# A nanobody against a bacterial ArsR-type helix-turn-helix protein

Target, a bacterial HTH ArsR-type domain-containing protein: MKEFLRVMKALSDPTRVKILKILERRSMCVCELQTALGSAQSTTSKHLKILEDAGLAASHKDGLWVNYTLADGRQSAYAASILGNLRHWLNDEGEIGDLLEDIERIDRYEILNKN

Starting nanobody: EVQLVESGGGVVQPGGSLRLSCAASGFTFSDESMYWYRQAAGIERELIASIDYDGSPYYVDSVKGRFTISRDNSENTMYLQMNSLRAEDTGLYYCATPYYSRGRARGVWGQGTLVTVSS

Predicted starting complex, target first:
Amino acid sequence: MKEFLRVMKALSDPTRVKILKILERRSMCVCELQTALGSAQSTTSKHLKILEDAGLAASHKDGLWVNYTLADGRQSAYAASILGNLRHWLNDEGEIGDLLEDIERIDRYEILNKN
Amino acid sequence: EVQLVESGGGVVQPGGSLRLSCAASGFTFSDESMYWYRQAAGIERELIASIDYDGSPYYVDSVKGRFTISRDNSENTMYLQMNSLRAEDTGLYYCATPYYSRGRARGVWGQGTLVTVSS
């Protein structure tokens, strides 16, 4: 029961759903996700922590960067099932389409240098 | 308006130490990551260290073990403690933070503080 509810509670937030749809397309660091979402680092990082604890996202440290991806589903069968179905859900939502267009131009090395 | 002001640069001998400060204003400092860049003459700025909102530090390999990034949220200030300095550390040191507005980020930069390591 607890593992199932952790996954469902992690999904019960529009920002966290947006993060998952972004991560279906590409790996992102926190600064890139902040740019896509228009959010502070603290807020974005708390969302990512919730997703990671639920087995929906994973992180890897790469020098200066912590890169986030969708989890591979090995930690939770509920998370694996959700991630598999989410690829087919919400793709016709205009807000999701707009978001996915925006991320095409986001690059961690360009964010600070293109002020 | 967001402002960043670096200080603490100077001339030191190889093996010496300096502590850089970055005073921040105009945003909620405790909510954002902060970055140190350096620029040697004729070279592009390079990101060398960063610190998350929660104090987690990150470094490039060339400074790891010699430099320590830290932050004091009560003073809205980030620091870079630089030990075991080498000639290759010479350059302008900038602090930076992203400024976010609706789907886009813009960098906010300080003016830079010069570090010269020479024998």

The site had three parts. The binder's CDR1 and CDR2 loops gathered around target Gln41 and Ser42, with CDR3 alongside at target Gln34 and Thr35. Binder Tyr35, Tyr37, Pro98 and Trp109 surrounded target Leu112, a helix residue. Binder Leu47, Tyr58 and Val60 covered a patch formed by target Lys61, Leu64, Trp65 and Val66.

All structures and effects on binding described here were computed, so they are plausible estimates and not measurements. Residues are numbered sequentially along each chain, without an antibody numbering scheme.

## Step 1: Gly103 to Thr and Ala105 to Trp

Both edits lay in the binder's CDR3, where Gly103 grazed target Thr35 and Ala105 rested against target Thr35 and Ile111. Predicted binding was essentially unchanged, and the pair was set aside. Trp105 covered target Gln34, Thr35, Gly38 and Ser39, hydrogen bonding to the backbone of the first two. However, Thr103 found no steady partner and binder Tyr100 lost its hold on Gln34 and Thr35, so the new contacts may simply have replaced old ones.

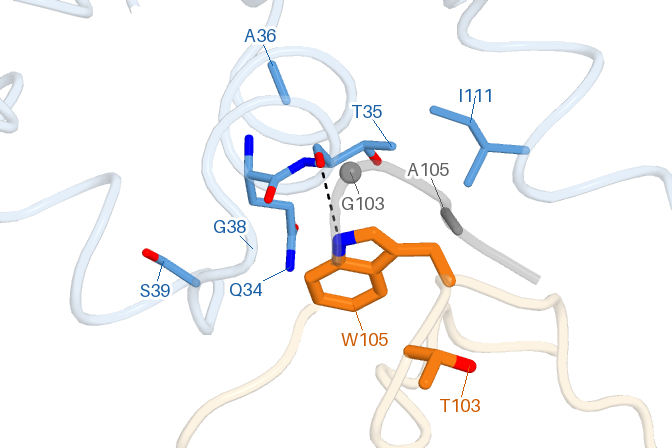
Gly103 to Thr and Ala105 to Trp near target Gln34, Thr35 and Ile111, with old side chains gray, new ones orange and target residues blue. Dashes in these pictures mark polar contacts in a single prediction; only those that persist from model to model count as bonds in the text.

## Step 2: Tyr100 to Phe

Tyr100 in CDR3 lay against target Gln34 and Thr35 and hydrogen bonded to Gln34. Removing its hydroxyl left the prediction about level, so the starting design stayed. Phe100 gave up the bond but also reached target Gly38 and Ser39, perhaps an even exchange.

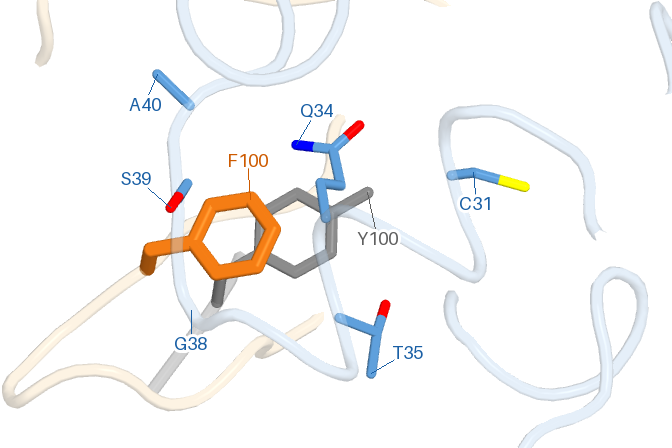
Tyr100 to Phe beside target Gln34, Thr35, Gly38 and Ser39.

## Step 3: Ser33 to Ala

Ser33 in CDR1 used its backbone to hydrogen bond with target Gln41. The edit brought a predicted gain and was carried forward. Ala33 kept that bond, while binder Ala105 lost contact with target Thr35. The contacts did not explain the gain, although they suggested that the hydroxyl was dispensable.

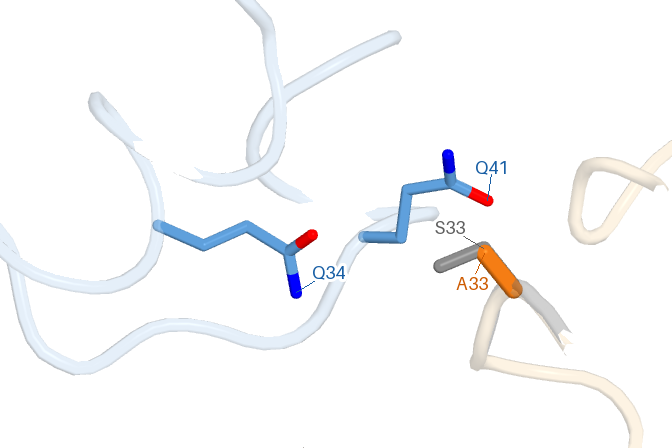
Ser33 to Ala with target Gln34 and Gln41.

## Step 4: Pro98 to Ile

In the best design so far, Pro98 of CDR3 touched target Ile111 and Leu112. A predicted gain followed, and isoleucine was retained alongside Ala33. Ile98 met the same two residues. Its branched hydrocarbon side chain may have fitted this nonpolar surface more closely than the proline ring.

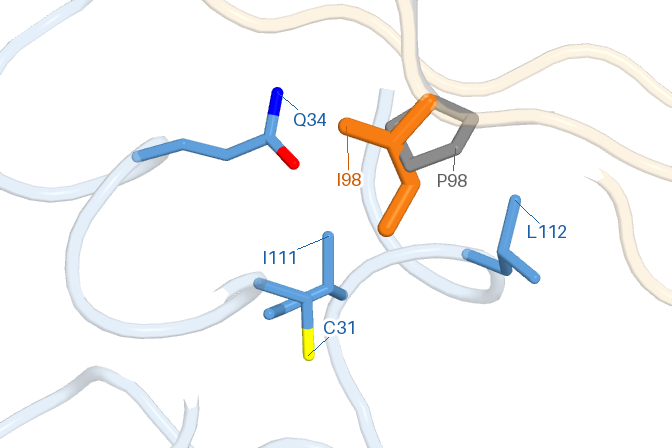
Pro98 to Ile beside target Ile111 and Leu112.

## Step 5: Tyr100 to Phe and Arg104 to Ser

Binder Tyr100 now lay on target Gly38, Ser39 and Ala40, while Arg104, also in CDR3, only brushed Gly38. Together the edits produced a predicted gain, and both joined the best design so far.

Phe100 settled against target Cys31, Gln34, Thr35 and Gly38, and Ser104 grazed Thr35. Elsewhere, binder Arg102 formed a salt bridge with target Asp102, binder Arg106 met target Asn115, and binder Gly107 made a backbone hydrogen bond with target Lys114. The benefit may have come from a reseating of the whole loop, and neither edit could be credited alone.

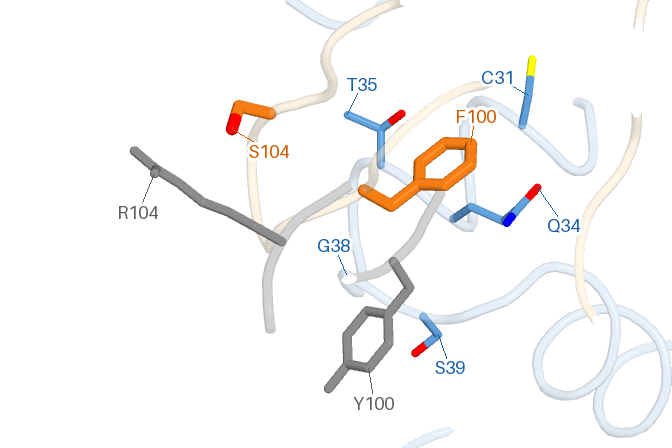
Tyr100 to Phe and Arg104 to Ser near target Cys31, Gln34, Thr35 and Gly38, with the old binder laid onto the new pose.

## Step 6: Ile98 to Pro

Binder Ile98, which sat against target Ile111 and Leu112, was returned to proline. The result was a predicted loss, so isoleucine stayed. Pro98 reached only Leu112, and binder Arg102 lost both its contact with target Leu37 and its salt bridge. This supported the idea that proline covered the nonpolar patch less well.

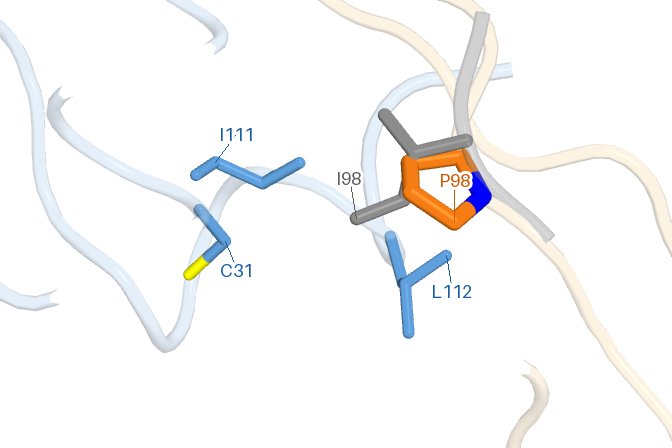
Ile98 to Pro with target Cys31, Ile111 and Leu112.

## Step 7: Tyr53 to Ser

Tyr53 in CDR2 lay across target Gln41, Ser42 and Ser45, and its backbone hydrogen bonded to Gln41. Serine gave a predicted loss and was dropped. It kept the backbone bond and added another bond to Gln41, but its packing shrank to Ser42. Among other shifts, binder Ala33 lost its bond to Gln41. An added hydrogen bond apparently could not replace a broad ring lying on the helix.

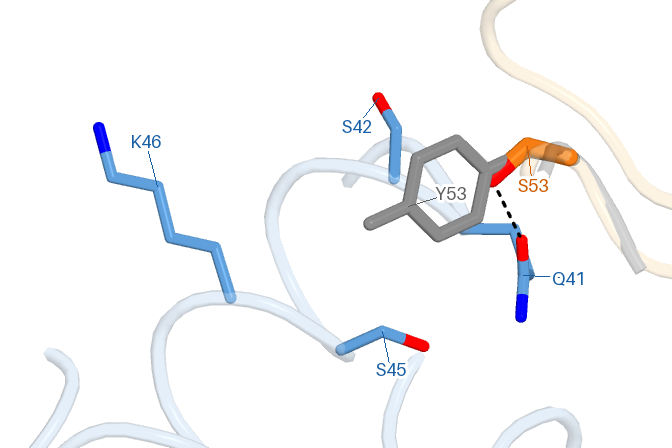
Tyr53 to Ser beside target Gln41, Ser42 and Ser45.

## Step 8: Phe100 to Ser

This edit removed the binder ring that touched target Cys31, Gln34, Thr35 and Gly38. The prediction hardly moved, and Phe100 was kept. Ser100 hydrogen bonded to the backbone of target Gly38 and touched Ser39 and Ala40, suggesting that a small polar residue could use this loop in its own way. Binder Arg102 lost its contacts with target Leu37 and Asp102 here too, so their disappearance need not mean weaker predicted binding.

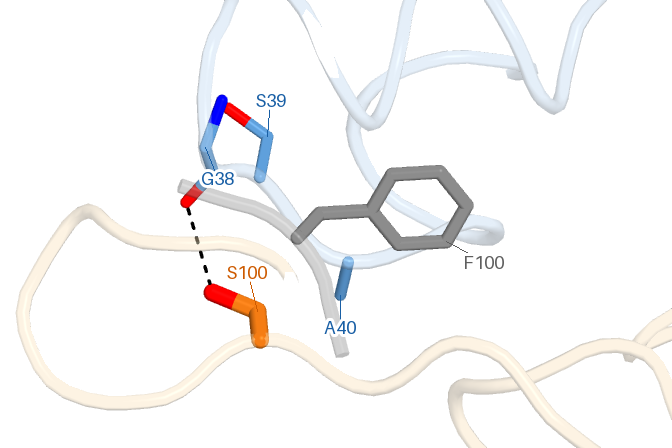
Phe100 to Ser near target Gly38, Ser39 and Ala40, with the old binder laid onto the new pose.

## Step 9: Asp52 to Ala

Asp52 in CDR2 pressed against target Gln41 and hydrogen bonded to it. Trimming it to alanine led to a predicted loss, and aspartate remained. Ala52 scarcely reached Gln41, and binder Arg102 again lost its partners. The likely cost was the missing carboxylate, a good acceptor for a glutamine amide.

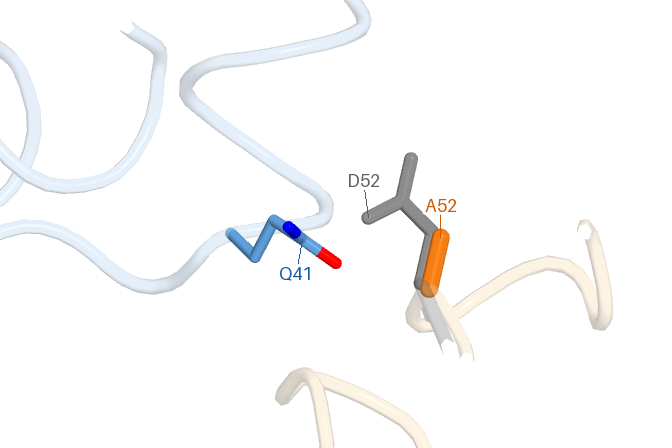
Asp52 to Ala beside target Gln41.

## Step 10: Asp31 to Gly

Asp31 in CDR1 made backbone-to-backbone hydrogen bonds with target Gln41 and Ser42, while its side chain touched and hydrogen bonded to Ser42. Glycine was rejected after a predicted loss. Only the backbone bonds survived, which suggested that the side chain's hold on Ser42 mattered in its own right.

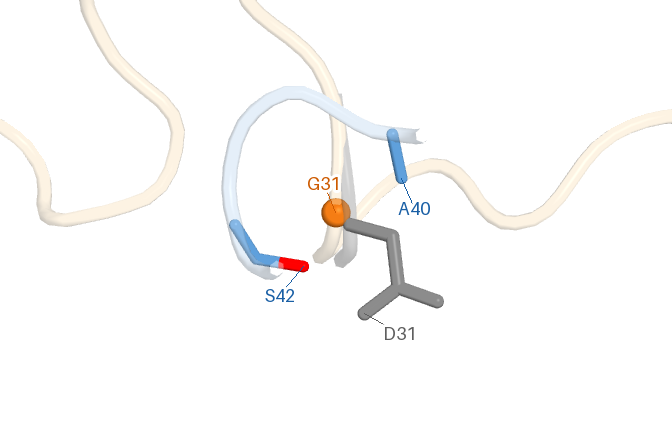
Asp31 to Gly with target Ala40 and Ser42.

## Step 11: Tyr53 to Gln

A flexible amide replaced the binder ring spanning target Gln41, Ser42 and Ser45. The predicted loss was large, and tyrosine stayed. Gln53 preserved the backbone bond to Gln41 but rested only on Ser42. Farther away, binder Tyr35 left target Leu112, and binder Phe100 left target Cys31 and Gln34. As with serine, the lack of a flat surface probably contributed.

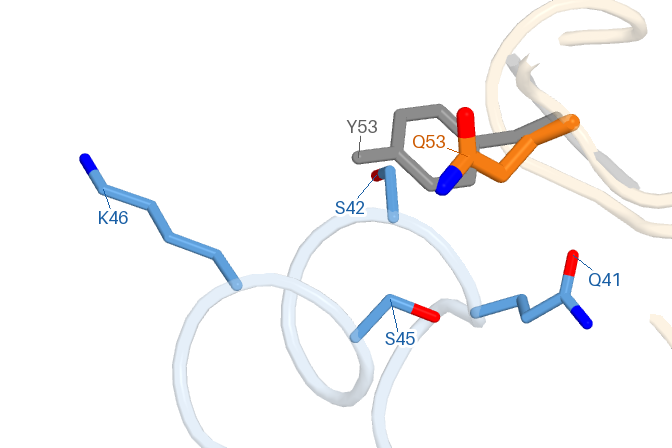
Tyr53 to Gln near target Gln41, Ser42 and Ser45.

## Step 12: Tyr53 to Ile

The same tyrosine, lying on the target helix at Gln41, Ser42 and Ser45, was exchanged for a branched nonpolar residue. A large predicted loss ruled the edit out. The complex could not be modelled reliably, leaving no contacts to interpret, but hydrophobicity alone seemed an inadequate substitute for tyrosine.

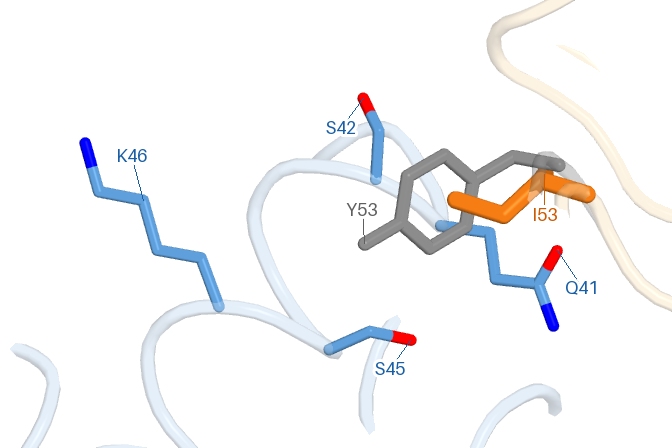
Tyr53 to Ile with target Gln41, Ser42, Ser45 and Lys46.

## Step 13: Asp31 to Tyr

Binder Asp31, whose side chain bonded to target Ser42, gave way to an aromatic ring. This caused a predicted loss and was not adopted. Tyr31 kept the backbone bonds and leaned on target Ala40, but that contact apparently did not repay the lost side-chain bond to Ser42.

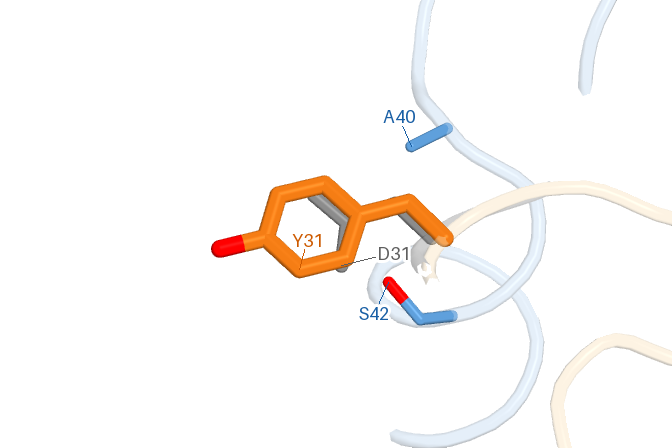
Asp31 to Tyr beside target Ala40 and Ser42.

## Step 14: Ile98 to Leu

Binder Ile98, on target Ile111 and Leu112, was swapped for its isomer. Leucine registered a predicted loss and was discarded. It touched both residues, yet binder Phe100 lost target Cys31 and binder Arg102 lost target Leu37 and Asp102. Moving the branch point may have altered how the rest of CDR3 sat.

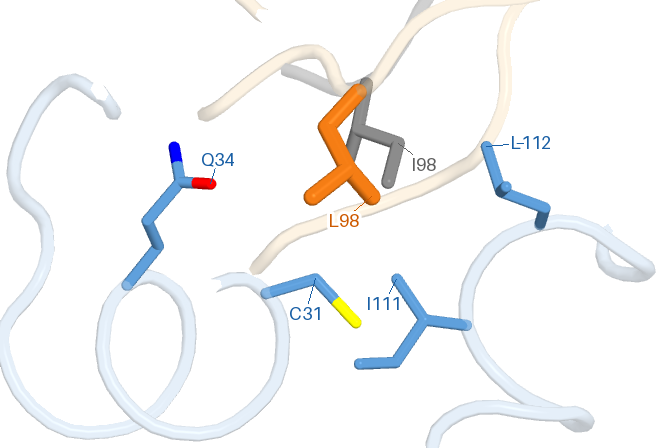
Ile98 to Leu near target Cys31, Ile111 and Leu112.

## Step 15: Asp31 to Ser

A hydroxyl took the place of the binder carboxylate that bonded to target Ser42. The outcome was a predicted loss, leaving Asp31 in place. Ser31 made only the backbone bonds, and the salt bridge from binder Arg102 disappeared. Glycine, tyrosine and serine had all missed the side-chain bond, pointing to a need for aspartate's reach or charge.

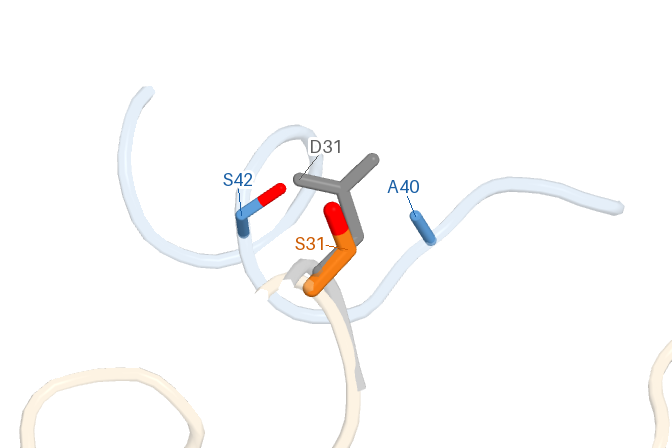
Asp31 to Ser with target Ala40 and Ser42.

## Step 16: Ala33 to Ser and Phe100 to Tyr

Each edit restored a starting hydroxyl. Binder Ala33 had a backbone bond to target Gln41, and binder Phe100 lay on target Cys31, Gln34, Thr35 and Gly38. The pair incurred a large predicted loss and was abandoned.

Ser33 added a hydrogen bond to Gln41 and Tyr100 added one to Gln34, but CDR3 lost contacts with target Leu37, Gly38, Asp102 and Lys114. The new bonds may not have repaid the cost of taking the hydroxyls out of water and adjusting the loop. Each edit's share was unresolved, although step 3 had favored alanine on its own.

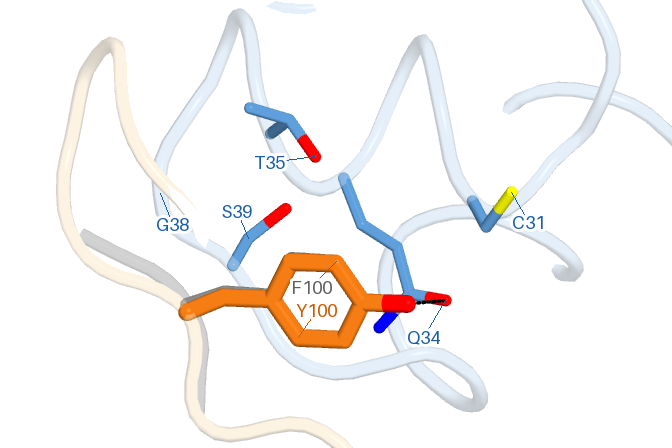
Phe100 to Tyr beside target Cys31, Gln34, Thr35 and Gly38.

## Step 17: Ile98 to Val

The binder side chain facing target Ile111 and Leu112 was shortened by one carbon. Isoleucine stayed, because valine showed a predicted loss. Val98 still touched both residues, but CDR3 lost contacts with target Leu37, Lys114 and Asn115. Taken with proline and leucine, this suggested that both the size and the branching of isoleucine mattered.

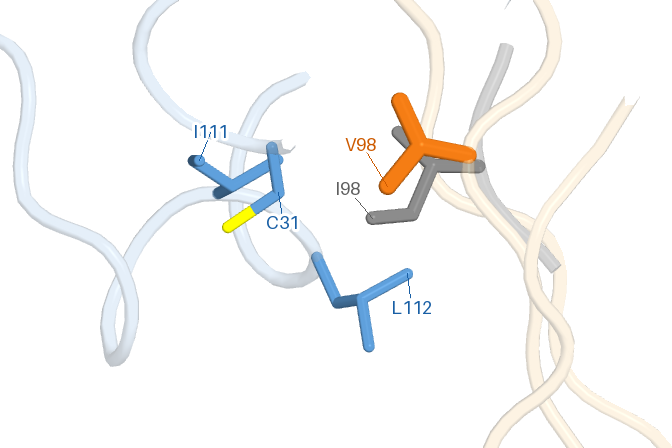
Ile98 to Val with target Cys31, Ile111 and Leu112.

## Step 18: Glu32 to Gln

Glu32 in CDR1 touched target Ala40 and hydrogen bonded to target Gln34 and the backbone of Gln41. Its neutral counterpart brought a large predicted loss and was not kept. Gln32 made the same contacts, though CDR3 lost target Cys31, Leu37 and Asp102. Charge was the likely difference, since a carboxylate generally accepts stronger hydrogen bonds than an amide.

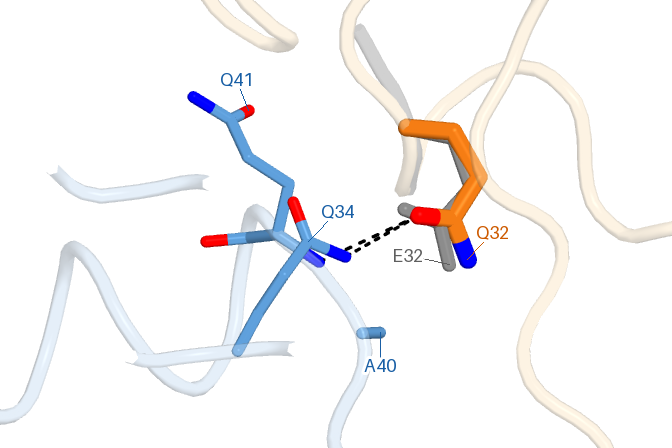
Glu32 to Gln near target Gln34, Ala40 and Gln41.

## Step 19: Gly103 to Tyr

In the best design so far, Gly103 of CDR3 made a backbone-to-backbone hydrogen bond with target Thr35. With tyrosine came a large predicted loss, and glycine remained. Tyr103 lost the bond and only skimmed target Thr35 and Ala36, while binder Arg102 and Arg106 lost their partners. Glycine probably allowed a close approach that a bulky residue prevented. Threonine had been tolerated in step 1, but alongside another edit and before this bond had formed.

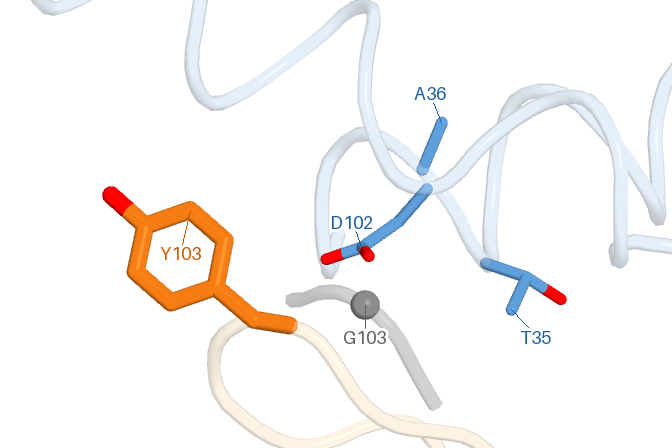
Gly103 to Tyr beside target Thr35, Ala36 and Asp102.

## The final design

The best design overall emerged in step 5. It combined Ser33 to Ala, Pro98 to Ile, Tyr100 to Phe and Arg104 to Ser, giving a large predicted gain over the start and a confidently modelled interface.

Final nanobody: EVQLVESGGGVVQPGGSLRLSCAASGFTFSDEAMYWYRQAAGIERELIASIDYDGSPYYVDSVKGRFTISRDNSENTMYLQMNSLRAEDTGLYYCATIYFSRGSARGVWGQGTLVTVSS

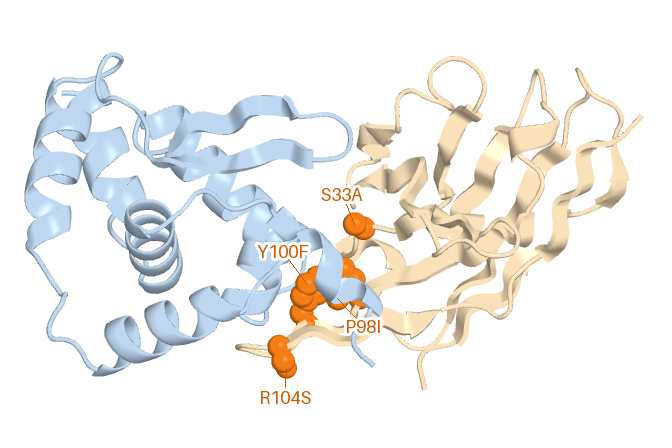
The final complex, with the target pale blue, the binder pale orange and side chains that differ from the start as orange spheres.

## What this target wants from a binder

Around target Gln34, Gln41 and Ser42, the predictions favored carboxylates at binder positions 31, 32 and 52, alanine at 33 and tyrosine at 53. Against target Ile111 and Leu112, they favored isoleucine at binder position 98. Binder Tyr35, Tyr37 and Trp109 completed that nonpolar cluster, and binder Leu47, Tyr58 and Val60 covered the patch around target Leu64, although none of these was varied.

Farther along CDR3, the predictions favored Phe100 together with Ser104, and glycine at 103 next to target Thr35. Serine served about as well at position 100.

The edits to avoid, by these predictions, were removing the acidic groups, replacing the ring at 53, reshaping Ile98, placing a bulky residue at 103 and restoring the hydroxyls at 33 and 100 together. Extra hydrogen bonds were no guarantee of a predicted gain, and shape and charge appeared to matter even where a residue's contacts stayed the same.